Engineer: The target is a putative cell surface antigen from the spotted fever group.

Target sequence: MTSSAATNSNLVFLGGGNVTGVINNIGAITVNAAGNKTVILQKSVSATSLTLGNNAVANLQDSLTKSGNVDFTNGGVLEFSGANPAGYLLNSQIKNGNTGTLNVYTTGTTLTATDSSIGMVNTINIGQGNAVAAFTIDVSNKALTLGSDINLN

Starting minibinder: MSKLKLAFTAPVSRIKIVKLNPSRAAIFIRTKKKLVIVFLLLNEEEEEFELDDEEEELVKKAEAEFQ

Backbone model:
């Protein structure tokens, strides 16, 4: 059933694992995979928001479409890998990124900033091994100081 | 060079950071008037080399997509 008039349900992951199917029109997704566990989202994800519990990892292998926040909580990890497209992030929609990690292991990830300083995600890792990776930052024609530690390994 | 801190005192509209392979990266910077490309060597012991054909194609693709 298409959900044109339905209320979106929330989805909570309490442990690590592989999600092999599409996630479509879900409300809030919470990854509470305690103990540095990873939830691998192998297909496209359409949700309102994404919350990463303490030190939890969400690995996205296809596109992420959202209208609301990514919340890194305390040490959460957002990781993009896989073919295309990875995702689009708005700086104003990043919560608690000052302890968070963004892993960009593929192409197609874009951050759109609303001010001249981008310190919303503490650590950005670009690339893994021999694979090509790319991270794009769109700024509205402003001077820019990036507050993130950016690693190219 | 494995770690970056980036600051731009003049207005920029788009930055793209591309990790090409373990030895090389490129940073594309768009201002209102021009595109600047900065190439980085990530291995301290490597001498500066010409980009090979594969690296050149990746840079050309990234530049076209960056426009």
């Amino acid at each position: 059933m298409t959900s044109s008039a339905a209320t979106n349900s929330n989805l909570v992951f309490l442990g690590g694992g592989n999600v092999t199917g599409v996630i479509n029109n879900i409300g809030a997704i919470t990854v509470n995979a305690a103990g540095n566990k990873t939830v691998i989202l192998q297909k496209s994800v359409s949700a309102t928001s994404l919350t990463l519990g303490n030190n939890a990892v969400a690995n996205l292998q296809d596109s992420l479409t959202k209208s609301g926040n990514v919340d890194f909580t305390n040490g959460g990890v957002l990781e993009f890998s896989g073919a295309n497209p990875a995702g689009y992030l708005l700086n104003s929609q990043i919560k608690n990124g000052n302890t968070g990690t963004l892993n960009v292991y593929t192409t197609g990830t874009t951050l759109t900033a609303t001010d001249s300083s981008i310190g919303m995600v503490n650590t950005i890792n670009i690339g893994q091994g021999n694979a090509v990776a790319a991270f794009t930052i769109d700024v509205s024609n402003k001077a820019l100081t990036l507050g993130s530690d950016i690693n190219l390994n | 060079m494995s770690k970056l801190k980036l600051a731009f005192t003049a207005p920029v509209s788009r930055i793209k950071i591309v990790k090409l392979n373990p030895s090389r990266a490129a940073i594309f910077i768009r201002t209102k008037k021009k595109l600047v490309i900065v190439f980085l060597l990530l291995n301290e012991e490597e001498e500066e080399f010409e980009l090979d054909d594969e690296e050149e194609e990746l840079v050309k693709k990234a530049e076209a997509e960056f426009q």

All structures and binding outcomes here are computed predictions, not measurements.

Does changing binder serine 2 to leucine, serine 13 to glutamate and lysine 19 to valine give the target a stronger partner?

Analyst: Yes, a stronger predicted partner, and this variant becomes the reference. Leu2 and Val19 add hydrophobic contact with target Leu152, while Glu13 gains a backbone hydrogen bond to target Ser140 and rests against Asn141. No single replacement can take the credit.

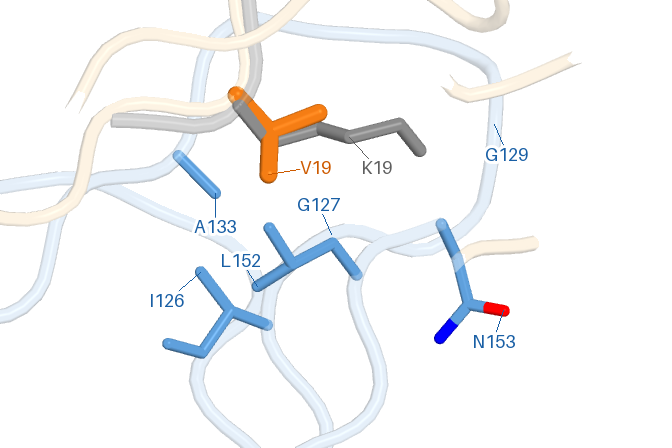
Lysine 19 to valine, with the old side chain gray, the new one orange and target residues, including Ile126 and Leu152, blue. Each close-up shows one of several predicted models, with close polar atoms joined by dashes; the description keeps to bonds found in a majority of the models.

Engineer: Predict how glutamate 13 to serine with alanine 25 to valine affects complex formation.

Analyst: It is predicted to be strongly disfavored. Val25 meets target Leu152, but Ser13 loses target Ser140 and Asn141, which may outweigh that gain.

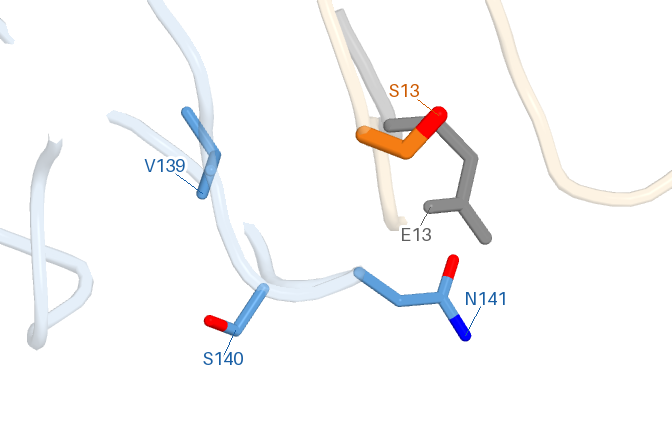
Glutamate 13 to serine, beside target Val139, Ser140 and Asn141.

Engineer: Does leucine 2 to isoleucine with leucine 40 to isoleucine reduce binding?

Analyst: No, predicted binding holds, and the reference stays. Ile2 keeps the backbone bond to target Leu152 without the side-chain packing, and residue 40 still only grazes it. That packing seems dispensable here.

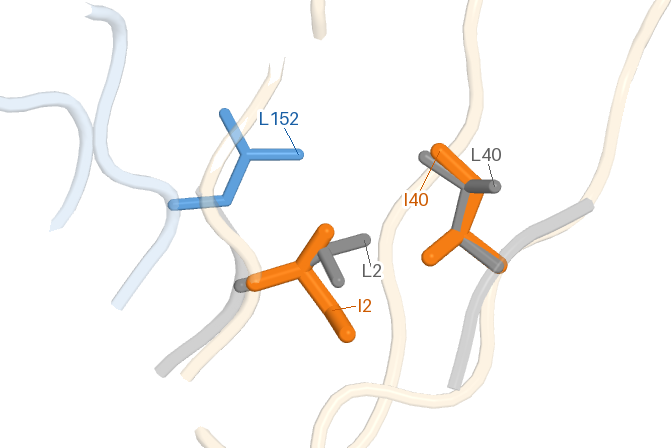
Leucines 2 and 40 to isoleucine, near target Leu152.

Engineer: What would you anticipate from leucine 6 to phenylalanine and arginine 14 to phenylalanine?

Analyst: A large decline in predicted binding. Phe6 retains leucine's contacts, but uncharged Phe14 cannot keep the salt bridge to target Asp138, a plausible cause. Binder Val12 also loses contact with target Val139.

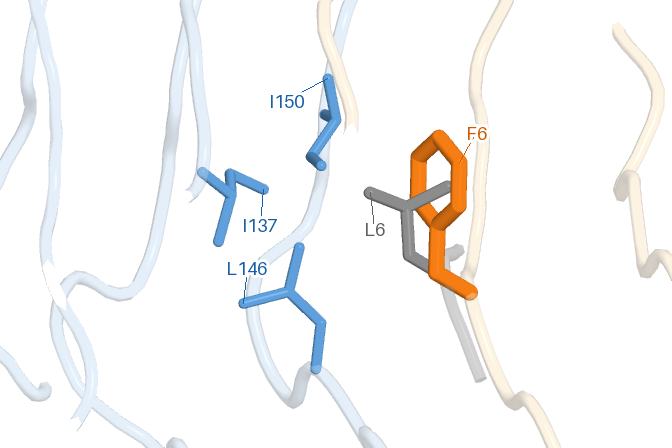
Leucine 6 to phenylalanine, among target Ile137, Leu146 and Ile150.

Engineer: Is valine 12 to isoleucine with lysine 32 to leucine likely to hurt the interaction?

Analyst: No, it is expected to stay about the same, so neither is kept. In the binder's loops, Ile12 additionally reaches target Leu144, and Leu32 lies against target Asn141 as lysine does.

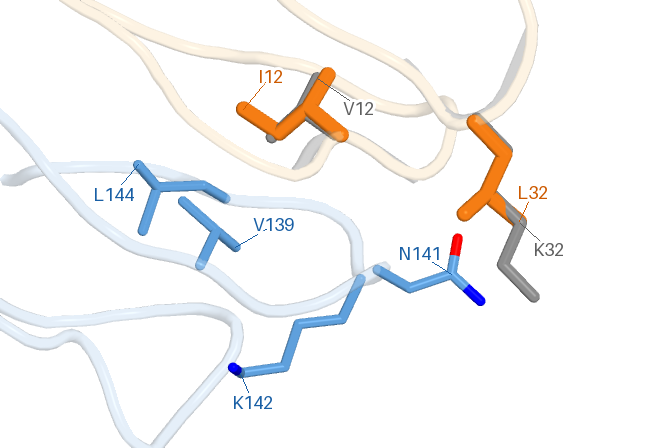
Valine 12 to isoleucine and lysine 32 to leucine, with target Val139, Asn141 and Leu144.

Engineer: Tell me what phenylalanine 8 to arginine, glutamate 13 to proline and leucine 58 to tyrosine do to affinity.

Analyst: They lower predicted affinity sharply, and no reliable bound arrangement emerges. Proline lacks a backbone amide hydrogen and may disrupt the second strand's pairing with the target, though the other replacements could contribute.

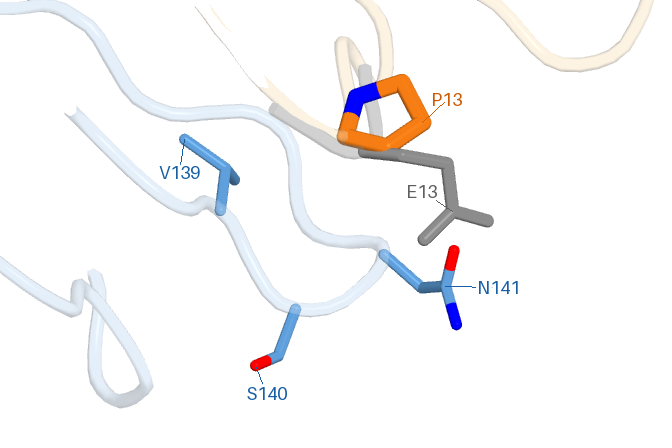
Glutamate 13 to proline, beside target Val139, Ser140 and Asn141.

Engineer: Does leucine 2 to serine with valine 19 to leucine make a stronger partner?

Analyst: No, a much weaker one in the prediction. Binder side chains 2, 4, 17 and 19 all lose contact with target Leu152, suggesting that the hydrophobic cluster around it loosens.

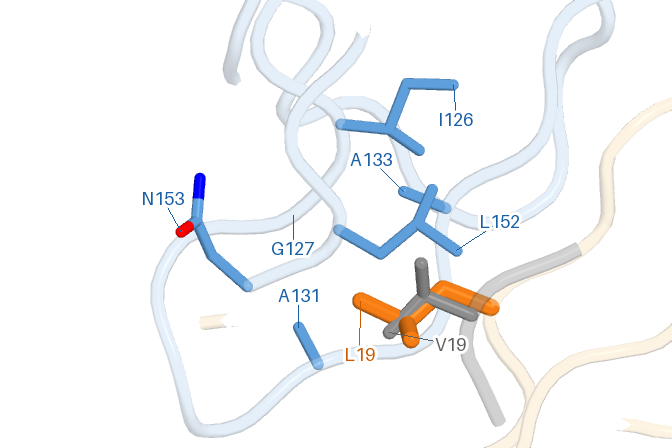
Valine 19 to leucine, near target Ile126, Leu152 and Asn153.

Engineer: Predict complex formation after lysine 3 to isoleucine and leucine 42 to valine.

Analyst: It is predicted to be disfavored. Ile3 hardly engages the target. Val42 adds target Asn153, but binder Ile17 trades target Leu152 for Ile150 and binder Lys5 leaves target Ser148, possibly a net loss.

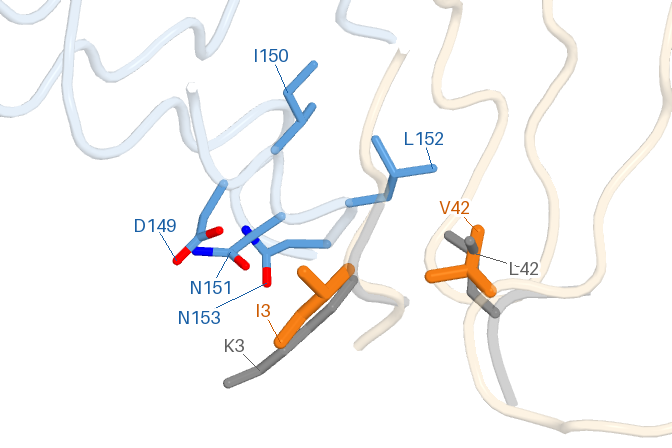
Leucine 42 to valine and lysine 3 to isoleucine, along target Asp149 to Asn153.

Engineer: Does lysine 16 to asparagine with proline 22 to serine reduce binding?

Analyst: No, predicted binding increases, and this becomes the reference. Asn16, on the second strand, hydrogen-bonds to target Thr136, which lysine only brushes, so a short amide may fit better. Ser22 eases away from target Gly129, and binder Glu13 gains a bond to the backbone of target Asn141. Either replacement could be responsible.

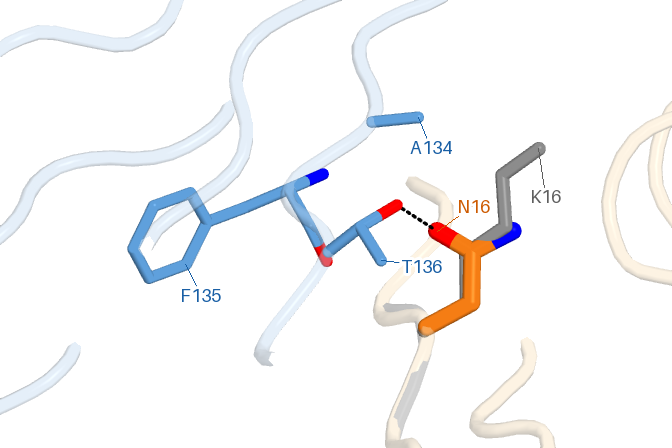
Lysine 16 to asparagine, opposite target Ala134, Phe135 and Thr136.

Engineer: What do you expect from isoleucine 17 to lysine, leucine 20 to phenylalanine and alanine 25 to glycine?

Analyst: A steep predicted decline, without a trustworthy model of the complex. Ile17 sits against target Ile126 and Leu152, where burying lysine's charge would probably be costly.

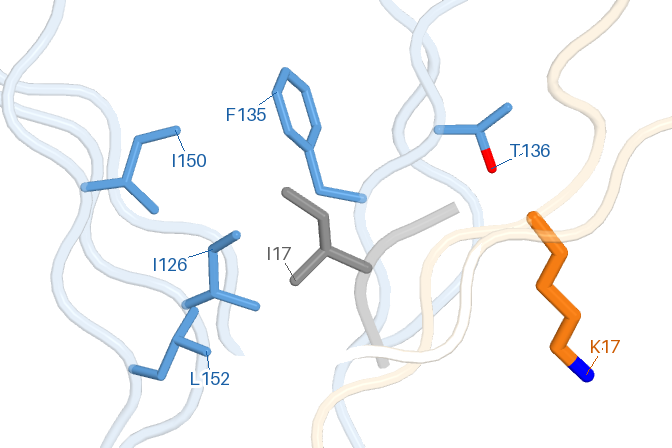
Isoleucine 17 to lysine, overlaid on the reference's pose near target Ile126, Phe135 and Leu152.

Engineer: Are methionine 1 to serine, lysine 3 to asparagine and alanine 10 to aspartate likely to hurt?

Analyst: No, the modelled interaction stays about level, and the reference stands. Ser1 loses target Asn151 while Asn3 hydrogen-bonds to it, and Asp10 remains peripheral. Gains and losses may cancel.

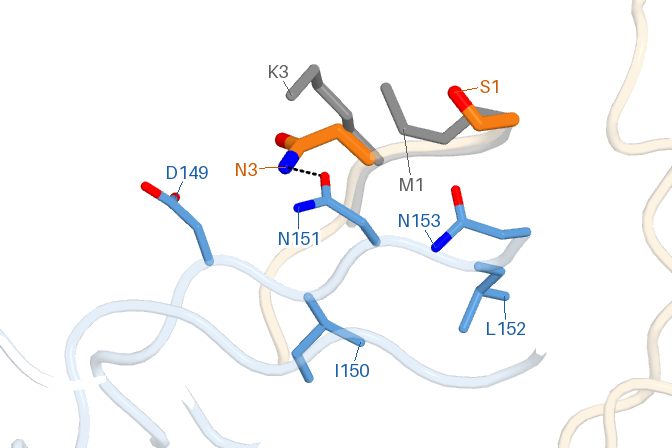
Methionine 1 to serine and lysine 3 to asparagine, near target Asn151 and Asn153.

Engineer: What do alanine 7 to lysine, glutamate 13 to threonine and asparagine 21 to leucine do to affinity?

Analyst: They lower computed affinity greatly. Lys7 makes little contact and Leu21 gains target Ala131, but Thr13 loses hydrogen bonds to target Ser140 and Asn141, again suggesting that this loop matters.

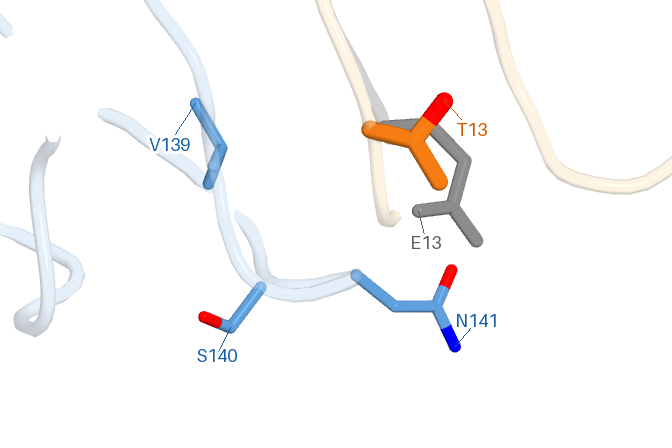
Glutamate 13 to threonine, beside target Val139, Ser140 and Asn141.

Engineer: Do phenylalanine 8 to glycine, glutamate 13 to aspartate and leucine 42 to lysine make a stronger partner?

Analyst: No, a far weaker predicted one. The contacts don't explain it, since Gly8 and Asp13 preserve the existing bonds. Glycine might loosen the first strand, and Lys42 brings a charge near target Leu152.

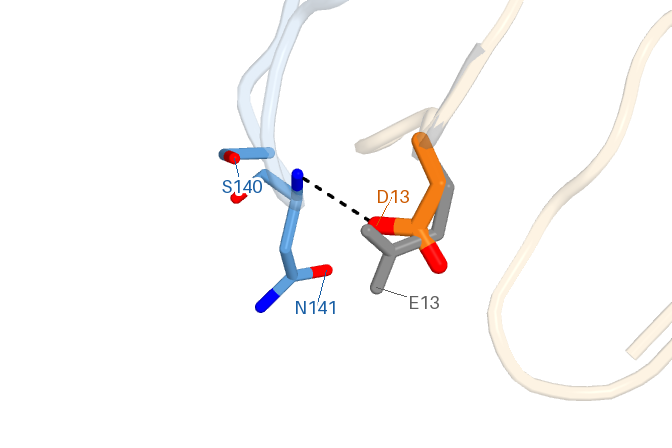
Glutamate 13 to aspartate, beside target Ser140 and Asn141.

Engineer: Predict the effect of leucine 2 to asparagine and lysine 5 to leucine on complex formation.

Analyst: It is predicted to be heavily disfavored. Leu5 forfeits the first strand's salt bridge to target Asp149 and hydrogen bond to Gly147. Polar Asn2 and binder Ile17 both lose packing against target Leu152.

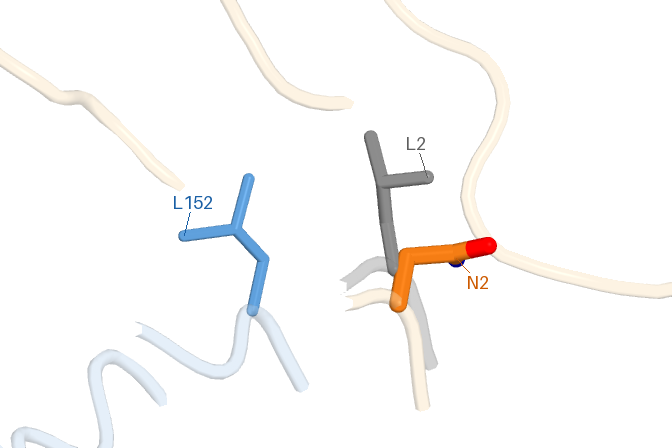
Leucine 2 to asparagine, next to target Leu152.

Engineer: Do lysine 5 to phenylalanine, isoleucine 17 to valine and valine 19 to glutamate reduce binding?

Analyst: Yes, predicted binding drops severely, and the binder's placement is uncertain. Phe5 cannot form a salt bridge, while a smaller residue 17 and a charged residue 19 presumably suit target Ile126 and Leu152 poorly.

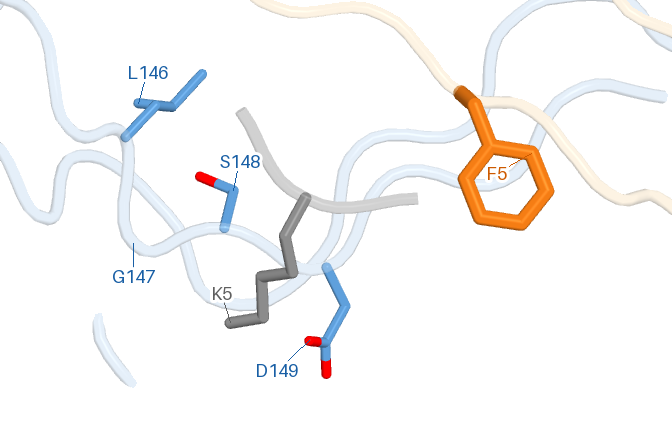
Lysine 5 to phenylalanine, overlaid on the reference's pose near target Gly147, Ser148 and Asp149.

Engineer: What would you anticipate from leucine 2 to glycine, lysine 5 to glutamine and lysine 32 to histidine?

Analyst: A large predicted decline. Gln5 hydrogen-bonds to target Asp149, perhaps a poor substitute for a charge pair. Gly2 offers target Leu152 no side chain, and His32 scarcely reaches target Asn141.

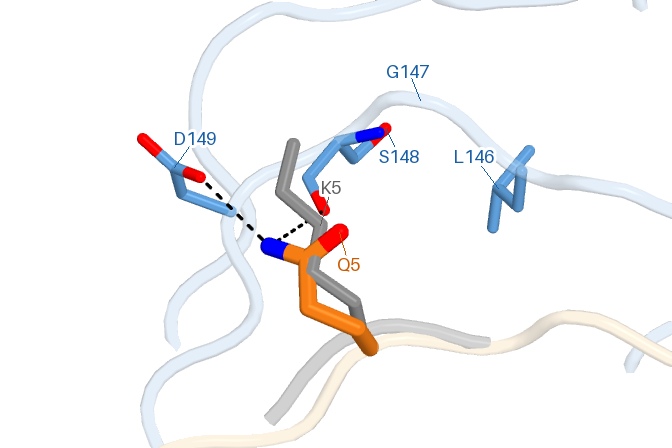
Lysine 5 to glutamine, near target Gly147, Ser148 and Asp149.

Engineer: Is valine 12 to alanine with isoleucine 15 to valine likely to hurt?

Analyst: Yes, it is predicted to hurt badly. The backbone bonds at both positions survive, but Ala12 loses contact with target Val139. Trimming both side chains probably leaves the interface underfilled.

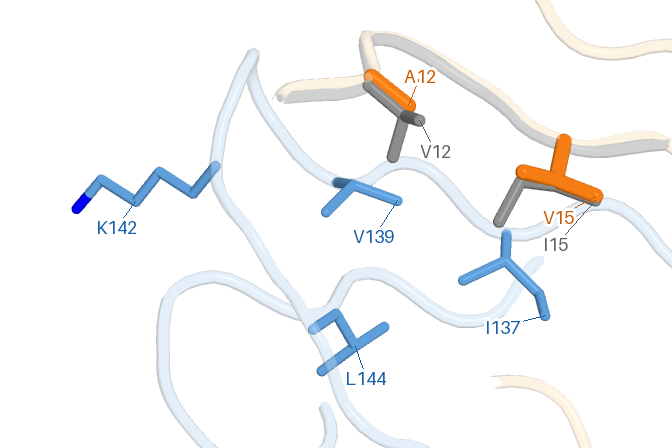
Valine 12 to alanine and isoleucine 15 to valine, with target Ile137, Val139 and Leu144.

Engineer: Tell me what asparagine 16 to lysine, valine 19 to leucine and leucine 20 to isoleucine do to affinity.

Analyst: They lower predicted affinity sharply. Lys16 drops the bond to target Thr136, Leu19 touches target Ala133 and Asn153 but loses Leu152, and Ile20 stays marginal. Both variants with Leu19 fare poorly, hinting that compact valine fits better, though neither isolates it.

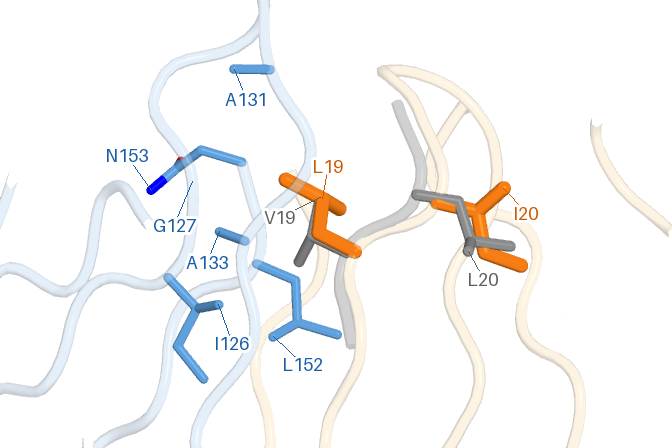
Valine 19 to leucine and leucine 20 to isoleucine, near target Ile126, Ala133 and Leu152.

Engineer: Which design is best overall?

Analyst: The predictions favor the one carrying serine 2 to leucine, serine 13 to glutamate, lysine 16 to asparagine, lysine 19 to valine and proline 22 to serine.

Its sequence: MLKLKLAFTAPVERINIVVLNSSRAAIFIRTKKKLVIVFLLLNEEEEEFELDDEEEELVKKAEAEFQ

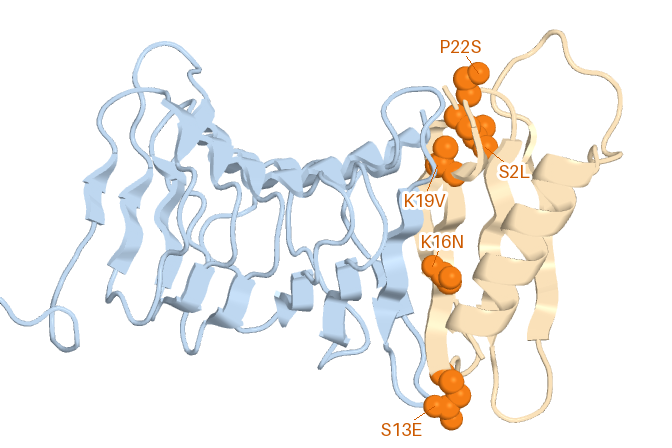
The final complex, with the target pale blue, the binder pale orange and side chains that differ from the start as orange spheres.

Engineer: What does this target want from a binder?

Analyst: The predictions favor two binder strands paired backbone to backbone with the target, one along Leu144 to Leu152 and the other along Ala133 to Val139. Side-chain roles are inferred, because the replacements come in groups.

Hydrophobic binder residues Leu2, Leu4, Ile17, Val19 and Leu42 surround target Leu152, while Leu6 and Val12 cover target Leu146 and Val139. Positive Lys5 and Arg14 pair with target Asp149 and Asp138. Glu13 holds the target loop at Ser140 and Asn141, and Asn16 offers a hydrogen bond to target Thr136.

Isoleucine appears tolerated at binder positions 2, 12 and 40. The predictions argue against putting charged or polar residues in the hydrophobic cluster, enlarging Val19, shrinking Val12 and Ile15, removing the salt bridges, replacing Glu13, or adding proline or glycine to the pairing strands.